The target is an SMI1/KNR4 family protein from bacteria.

Target sequence: MTIIECISSLKNLYHSEGATDDSIAEVEKKLNLRLADDYKEYVSKYGVISAKGIELTGIISSKRLNVADVTLNERELNPNFPDDMYVIENVGIDGILLLQKTNGSIYEFIPNKISVKVYDNLTEYLRTKI

Starting minibinder: MRRIKKIQIFGNVVHVYVEDDKGTVTRQTFDLRSEESKKLLREMIQYYKGEDDPEYAKFKISAINSLLN

Folding the sequences together gives this model.
Amino acid sequence: MTIIECISSLKNLYHSEGATDDSIAEVEKKLNLRLADDYKEYVSKYGVISAKGIELTGIISSKRLNVADVTLNERELNPNFPDDMYVIENVGIDGILLLQKTNGSIYEFIPNKISVKVYDNLTEYLRTKI
Amino acid sequence: MRRIKKIQIFGNVVHVYVEDDKGTVTRQTFDLRSEESKKLLREMIQYYKGEDDPEYAKFKISAINSLLN
């Protein structure tokens, strides 16, 4: 199942305009990392999404939703924030974040704890929400 | 005047974080399975423009509206 097929099957899907290749490259430059292939495919098609049980970061002008702005803010607030990961979701009230690496692996980051790998890729995470 | 600081959407539940004139932030929770909660949520967000991040407000209101229909 592709990431696009997975997202299209989510209940209550709402999304913005898809991101351009130039805007994706700008994010990678700002963060000094590469985005995973599935994350790039997601933002290219949808920009940013909201669906039942899911609110992802993405590429949109809102600083509070834009993956680059959200990730840079977390790097600033937490000196131990991993510099090879970017924030894909704020999953709760207690500051728990989901992060992704270039290879697609997804980690749970809890303040004052070590980040822990929880999914192999974005599609695996999103399938838990269907 | 109270200001909406943050909106979180978790399935059928919407949390709205509101700052008062003293800077105190409280969370109000709306269960969209209740018609009364849906009405109150509509009233809560009807004037929300997000002066500090209008695109955030536009996106969140649109996402909520898609849940309310």
């Amino acid at each position: 199942m592709t990431i696009i097929e997975c997202i299209s099957s989510l209940k209550n899907l709402y999304h913005s305009e898809g991101a351009t290749d130039d805007s994706i490259a700008e994010v990678e430059k700002k963060l000094n990392l590469r985005l995973a292939d599935d994350y790039k495919e997601y933002v290219s098609k949808y920009g940013v999404i909201s669906a039942k049980g899911i609110e992802l970061t993405g590429i949109i002008s809102s600083k509070r939703l834009n993956v680059a702005d959200v990730t840079l803010n977390e790097r600033e607030l937490n000196p131990n924030f991993p510099d090879d990961m970017y924030v894909i979701e704020n999953v709760g009230i207690d500051g728990i974040l989901l992060l992704q690496k270039t290879n697609g692996s997804i980690y749970e980051f809890i303040p004052n704890k070590i980040s822990v790998k929880v999914y192999d890729n974005l599609t695996e995470y999103l399938r838990t929400k269907i | 005047m109270r200001r909406i600081k943050k909106i979180q959407i978790f399935g059928n539940v919407v949390h709205v974080y509101v700052e008062d004139d003293k800077g105190t932030v409280t969370r109000q929770t709306f269960d969209l399975r209740s018609e009364e909660s849906k009405k109150l949520l509509r009233e809560m967000i009807q004037y929300y423009k997000g002066e500090d991040d209008p695109e955030y407000a536009k996106f969140k209101i649109s996402a909520i509206n898609s849940l309310l229909n």

All structures and binding effects described here come from computation, not from experiment.

## Variant 1: D53Y

Problem: The binder's loop residue Asp53 hydrogen-bonds to target Ser62 and the backbone of Lys63 and Arg64. Is D53Y an upgrade over the starting design?

Solution: No, it's a large predicted downgrade, with no reliable binding pose. A small carboxylate probably fits this target loop in a way that a bulky ring cannot.

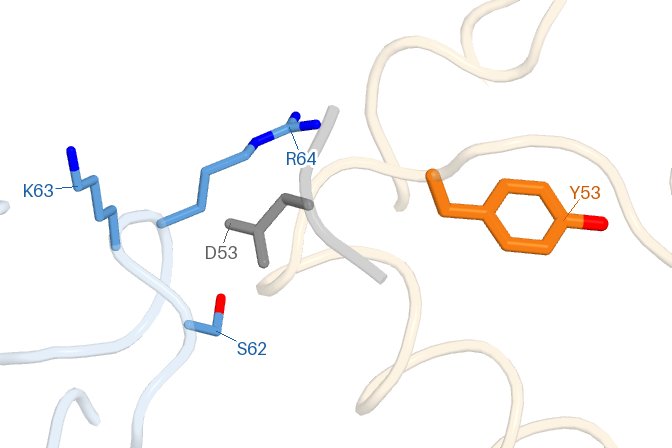
D53Y overlaid on the earlier pose near target Ser62, Lys63 and Arg64, with the old side chain gray, the new one orange and target residues blue. Each close-up shows one of several predicted models, with close polar atoms joined by dashes; a bond that most other predictions lack is treated as absent in the text.

## Variant 2: S66T and L67A

Problem: Binder Ser66, in helix 2, grazes target Tyr14, and Leu67, in the following loop, rests on target Asn12. Does the binder bind better with S66T and L67A?

Solution: No, predicted binding is about the same. Thr66 packs against Tyr14 and Ala67 still reaches Asn12, suggesting a tolerant edge. Neither mutation is kept.

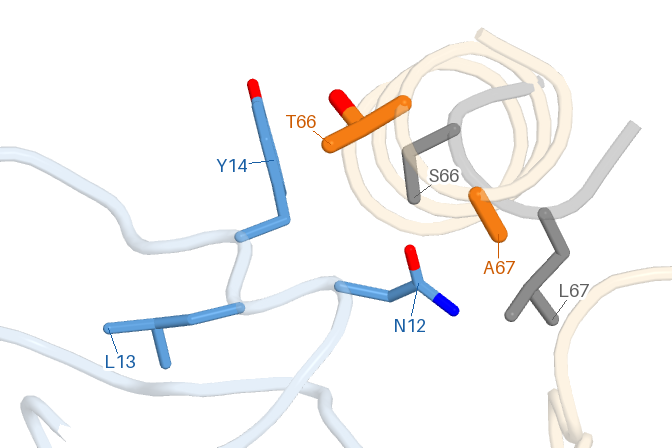
S66T and L67A beside target Asn12, Leu13 and Tyr14.

## Variant 3: F59Q

Problem: Binder Phe59, in helix 2, nestles among target Tyr14, His15, Ser16, Val48, Ile49, Ser50, Ile60 and Leu65. What does F59Q do to affinity?

Solution: It lowers predicted affinity sharply, leaving no dependable pose. Polar, flexible glutamine is probably a poor filling for this largely hydrophobic pocket.

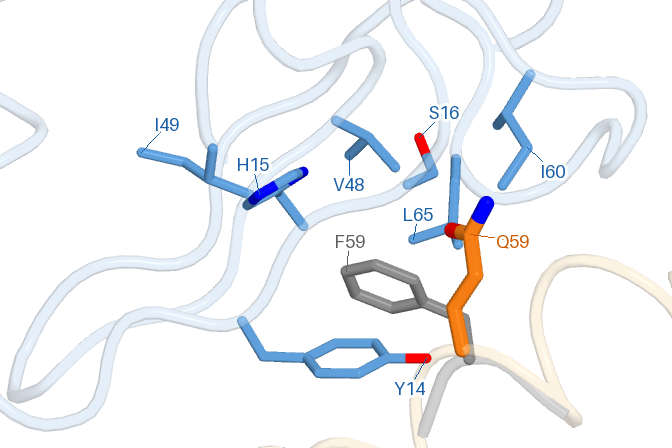
F59Q overlaid on the earlier pose near target Tyr14, Val48, Ile60 and Leu65.

## Variant 4: N12S and F59R

Problem: The binder's loop residue Asn12 has no lasting target contact, while Phe59 fills the pocket. What's the verdict on N12S with F59R?

Solution: Unfavourable, with much weaker predicted binding and no trustworthy pose. Burying arginine's charge is the likely cost, though the mutations are not separated.

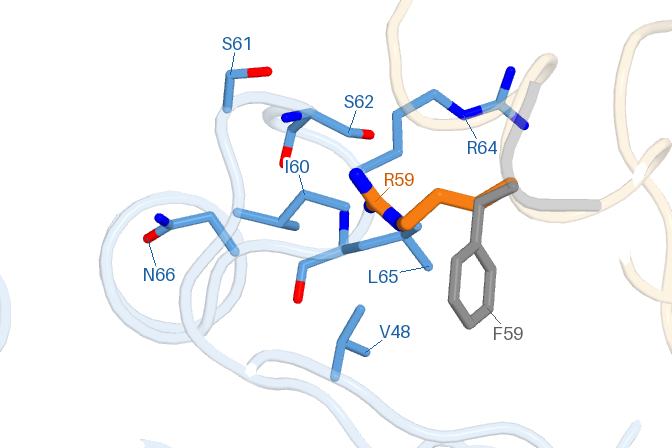
F59R overlaid on the earlier pose near target Val48, Ile60, Arg64 and Leu65.

## Variant 5: D53N and Y56E

Problem: Binder Asp53 grips the target's Ser62 to Arg64 loop, and Tyr56, in helix 2, lies against target Arg64 and Leu65. Are D53N and Y56E an upgrade over the running best?

Solution: No, they're a steep predicted downgrade, and the complex has no clear pose. Losing either the aspartate's charge or the tyrosine's flat packing surface could be responsible.

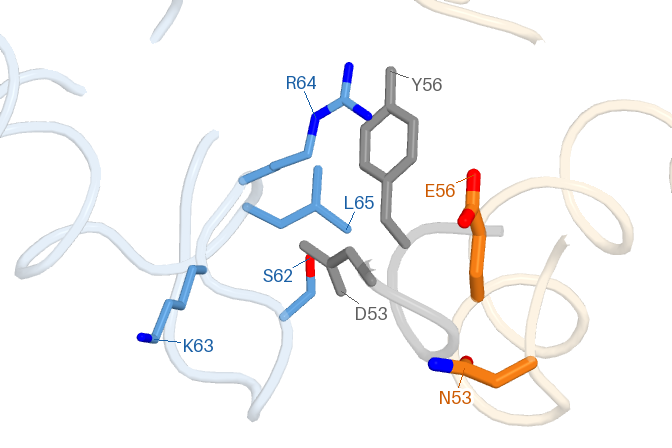
D53N and Y56E overlaid on the earlier pose near target Ser62 to Leu65.

## Variant 6: F59Y

Problem: Binder Phe59 packs its ring against target Val48, Ile49, Ile60 and their neighbours. Does the binder bind better with F59Y?

Solution: No, it's predicted to bind worse. Tyr59 hydrogen-bonds to target Ser50 and the backbone of Tyr14 and Ser50, but loses contact with Ile49. The new bonds may not repay the cost of burying a hydroxyl.

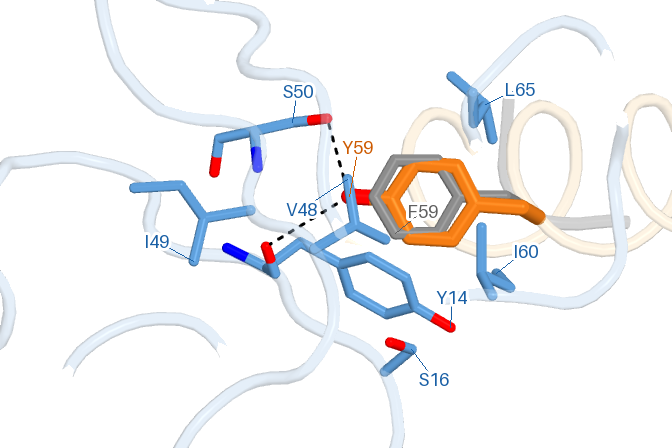
F59Y among target Tyr14, Val48, Ile49, Ser50 and Leu65.

## Variant 7: E55N

Problem: Binder Glu55, in helix 2, leans on target Ser61 and Ser62. What does E55N do to affinity?

Solution: It lowers predicted affinity greatly, and no credible pose emerges. The modest original contacts don't explain so large an effect.

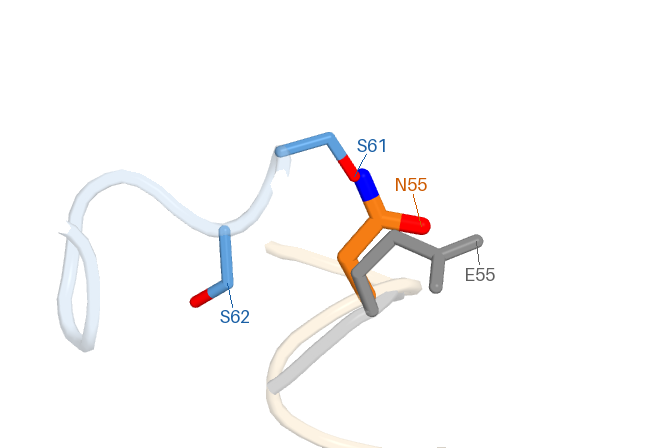
E55N overlaid on the earlier pose near target Ser61 and Ser62.

## Variant 8: K6V and E51D

Problem: Binder Lys6, in strand 1, brushes target Arg64 and Asn90, while Glu51, in helix 1, makes no persistent contact. What's the verdict on K6V with E51D?

Solution: Neutral. Predicted binding is essentially unchanged. Neither new residue engages the target, so little seems to be at stake. The starting design remains the running best.

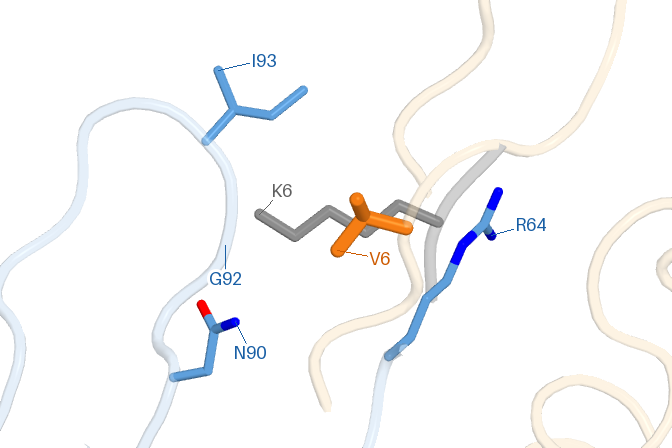
K6V near target Arg64, Asn90, Gly92 and Ile93.

## Variant 9: K49F

Problem: Binder Lys49, in helix 1, has no stable contact with the target. Is K49F an upgrade over the running best?

Solution: Yes, it's a predicted upgrade, and it becomes the running best. Phe49 packs against target Arg64. Binder Asp52 and Asp53 gain salt bridges to target Lys63 and Arg64 respectively, while binder Lys5 loses a backbone hydrogen bond to Arg64. Replacing a positive charge with a nonpolar surface probably suits this basic loop.

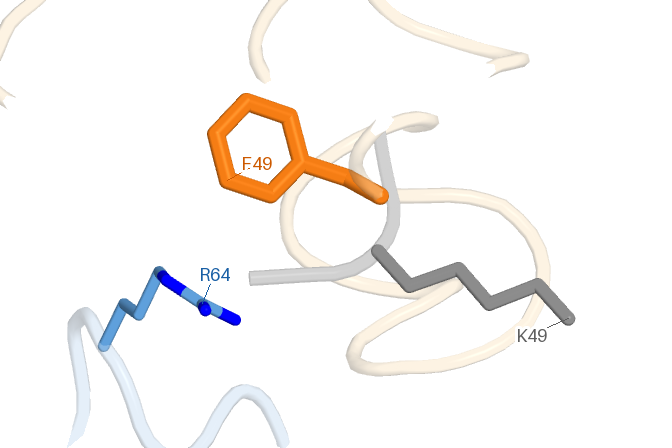
K49F beside target Arg64, with the old binder overlaid on the new pose.

## Variant 10: F49I

Problem: Binder Phe49 now rests on target Arg64. Does the binder bind better with F49I?

Solution: Yes, it's predicted to bind better, and Ile49 is carried forward. It also packs on Arg64, so a ring appears unnecessary. Binder Tyr56 gains packing and a hydrogen bond with target Glu55, and binder Ile4 gains a backbone hydrogen bond to Arg64. Although salt bridges to Arg64 are lost, the smaller side chain may let its neighbours settle more snugly.

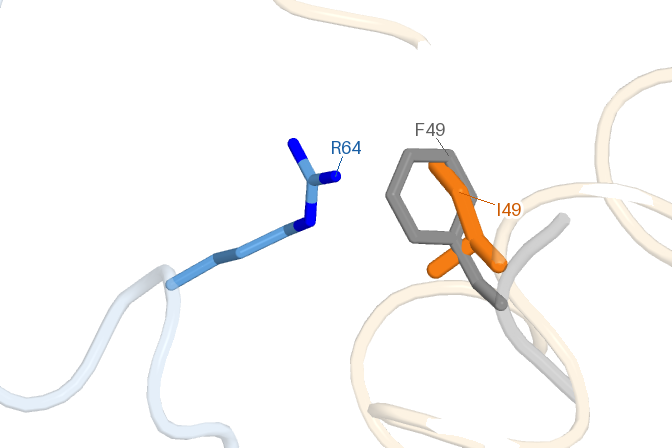
F49I beside target Arg64.

## Variant 11: I9G and V18F

Problem: Binder Ile9, in strand 1, pairs backbone to backbone with target Gly53. Val18, in strand 2, makes no regular target contact. What do I9G and V18F do to affinity?

Solution: They lower predicted affinity. Gly9 keeps the backbone bond and Phe18 stays clear of the target, so the contacts offer no explanation. Glycine may loosen the strand, or phenylalanine may crowd the binder's fold.

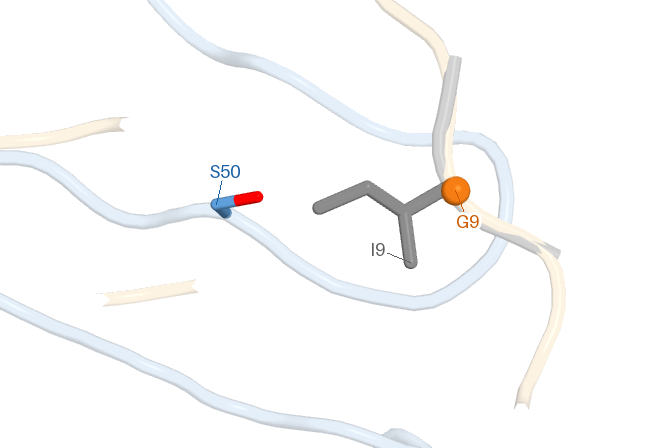
I9G near target Ser50.

## Variant 12: E55G and L67H

Problem: Binder Glu55 touches target Ser61 and Ser62, and binder Leu67 touches target Asn12. What's the verdict on E55G with L67H?

Solution: Favourable: predicted binding improves, and both mutations join the running best. Gly55 only skims the serines, while His67 keeps the Asn12 contact. Binder Asp53 gains packing on target Lys63. Neither mutation can be credited alone. Given the E55N result, position 55 may depend more on local shape than on contact with the serines.

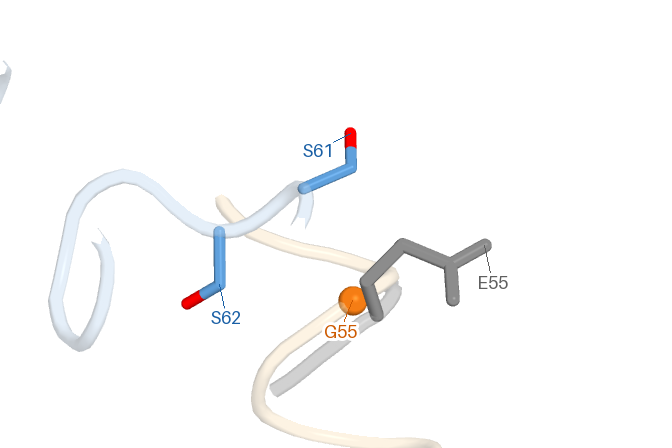
E55G beside target Ser61 and Ser62.

## Variant 13: F59Y

Problem: Binder Phe59 occupies the same pocket, now in a design carrying Ile49, Gly55 and His67. Is F59Y an upgrade over this running best?

Solution: No, it's a large predicted downgrade. Tyr59 again hydrogen-bonds to target Tyr14 and Ser50 and loses target Ile49. The binder's own Ile49 also comes off target Arg64, though binder Asp52 and Asp53 gain salt bridges to that arginine. Extra polar bonds apparently cannot make up for poorer packing.

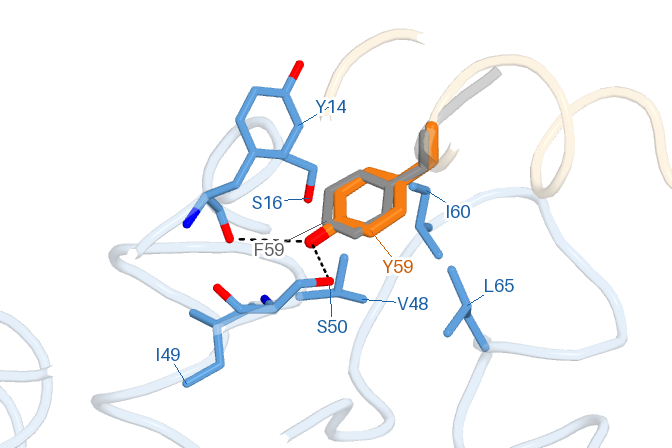
F59Y among target Tyr14, Ser16, Ile49, Ser50 and Ile60.

## Variant 14: Y56N

Problem: Binder Tyr56 hydrogen-bonds to target Glu55 and packs against it, Arg64 and Leu65. Does the binder bind better with Y56N?

Solution: No, predicted binding is far worse, with no convincing pose. Asparagine is probably too short and polar to span these residues. This fits the earlier result for the pair containing Y56E.

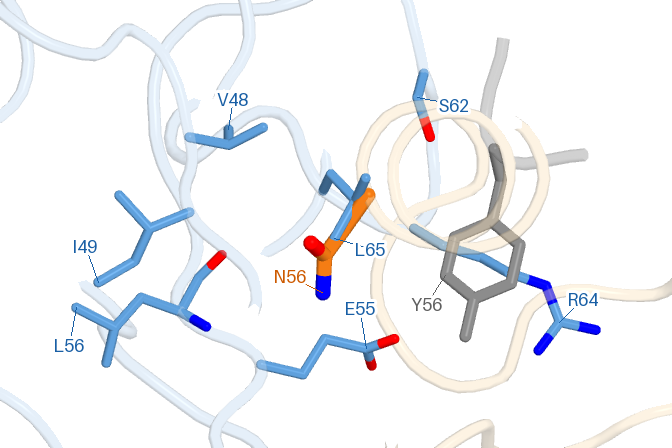
Y56N overlaid on the earlier pose near target Glu55, Arg64 and Leu65.

## Variant 15: A63R

Problem: Binder Ala63, in helix 2, sits against target Tyr14. What does A63R do to affinity?

Solution: It leaves predicted affinity about unchanged and is not kept. Arg63 packs on target Tyr14 and Ser50 and hydrogen-bonds to Ser50. Losses elsewhere, including the bond from binder Tyr56 to target Glu55, may offset the gain.

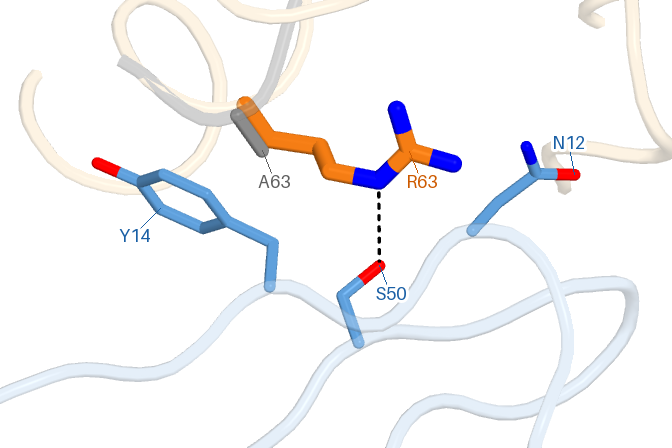
A63R beside target Asn12, Tyr14 and Ser50.

## Variant 16: F59T and A63T

Problem: Binder Phe59 fills the pocket, and Ala63, a helical turn away, touches target Tyr14. What's the verdict on F59T with A63T?

Solution: Unfavourable, with far weaker predicted binding and no well-defined pose. Thr59 probably leaves much of the pocket empty, although Thr63 may contribute too.

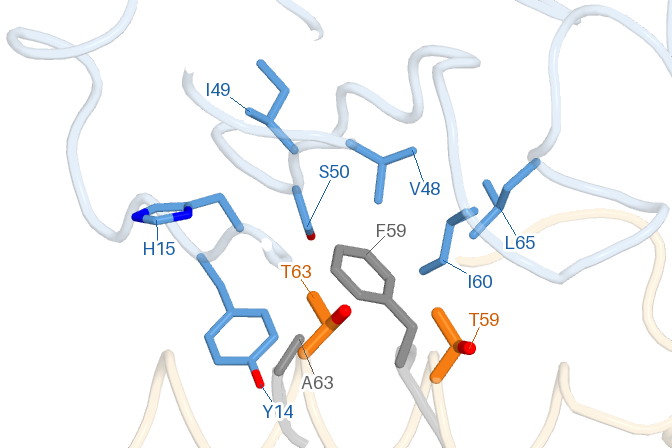
F59T and A63T overlaid on the earlier pose near target Tyr14, Val48, Ser50 and Leu65.

## What this target wants

The overall best is variant 12, which carries K49I, E55G and L67H and is predicted to bind far better than the starting design.

Final sequence: MRRIKKIQIFGNVVHVYVEDDKGTVTRQTFDLRSEESKKLLREMIQYYIGEDDPGYAKFKISAINSHLN

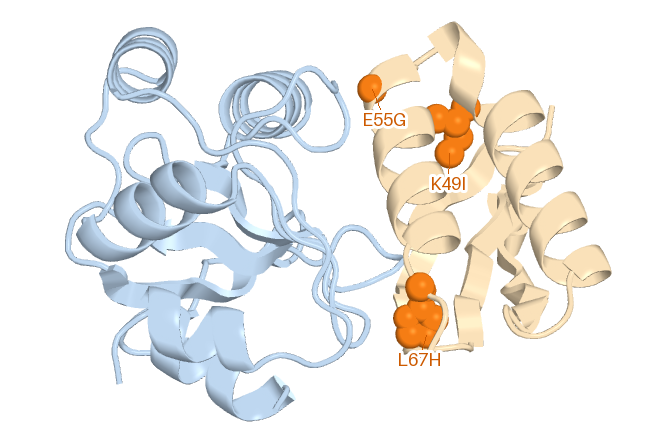
The final complex, with the target pale blue, the binder pale orange and side chains that differ from the start as orange spheres.

The predictions favour an interface built around binder Phe59, Tyr56 and Asp53. Position 59 wants a nonpolar ring for the pocket lined by target Tyr14, Val48, Ile49, Ile60 and Leu65. Position 56 suits tyrosine, which packs on target Arg64 and Leu65 while bonding to target Glu55. Position 53 suits a small, acidic hydrogen-bond acceptor against the target's Ser62 to Arg64 loop.

Beside target Arg64, the predictions favour a hydrophobic side chain at binder position 49, with isoleucine ahead of phenylalanine. Gly55 and His67 are favoured as a pair. Binder strand 1 adds backbone pairing with target Gly53, while positions 63, 66 and 67 appear more tolerant.

The predictions argue against polar or charged replacements for binder Phe59, even tyrosine, as well as a bulky ring at 53 and asparagine at 55 or 56. Extra hydrogen bonds are not expected to help when they come at the expense of packing.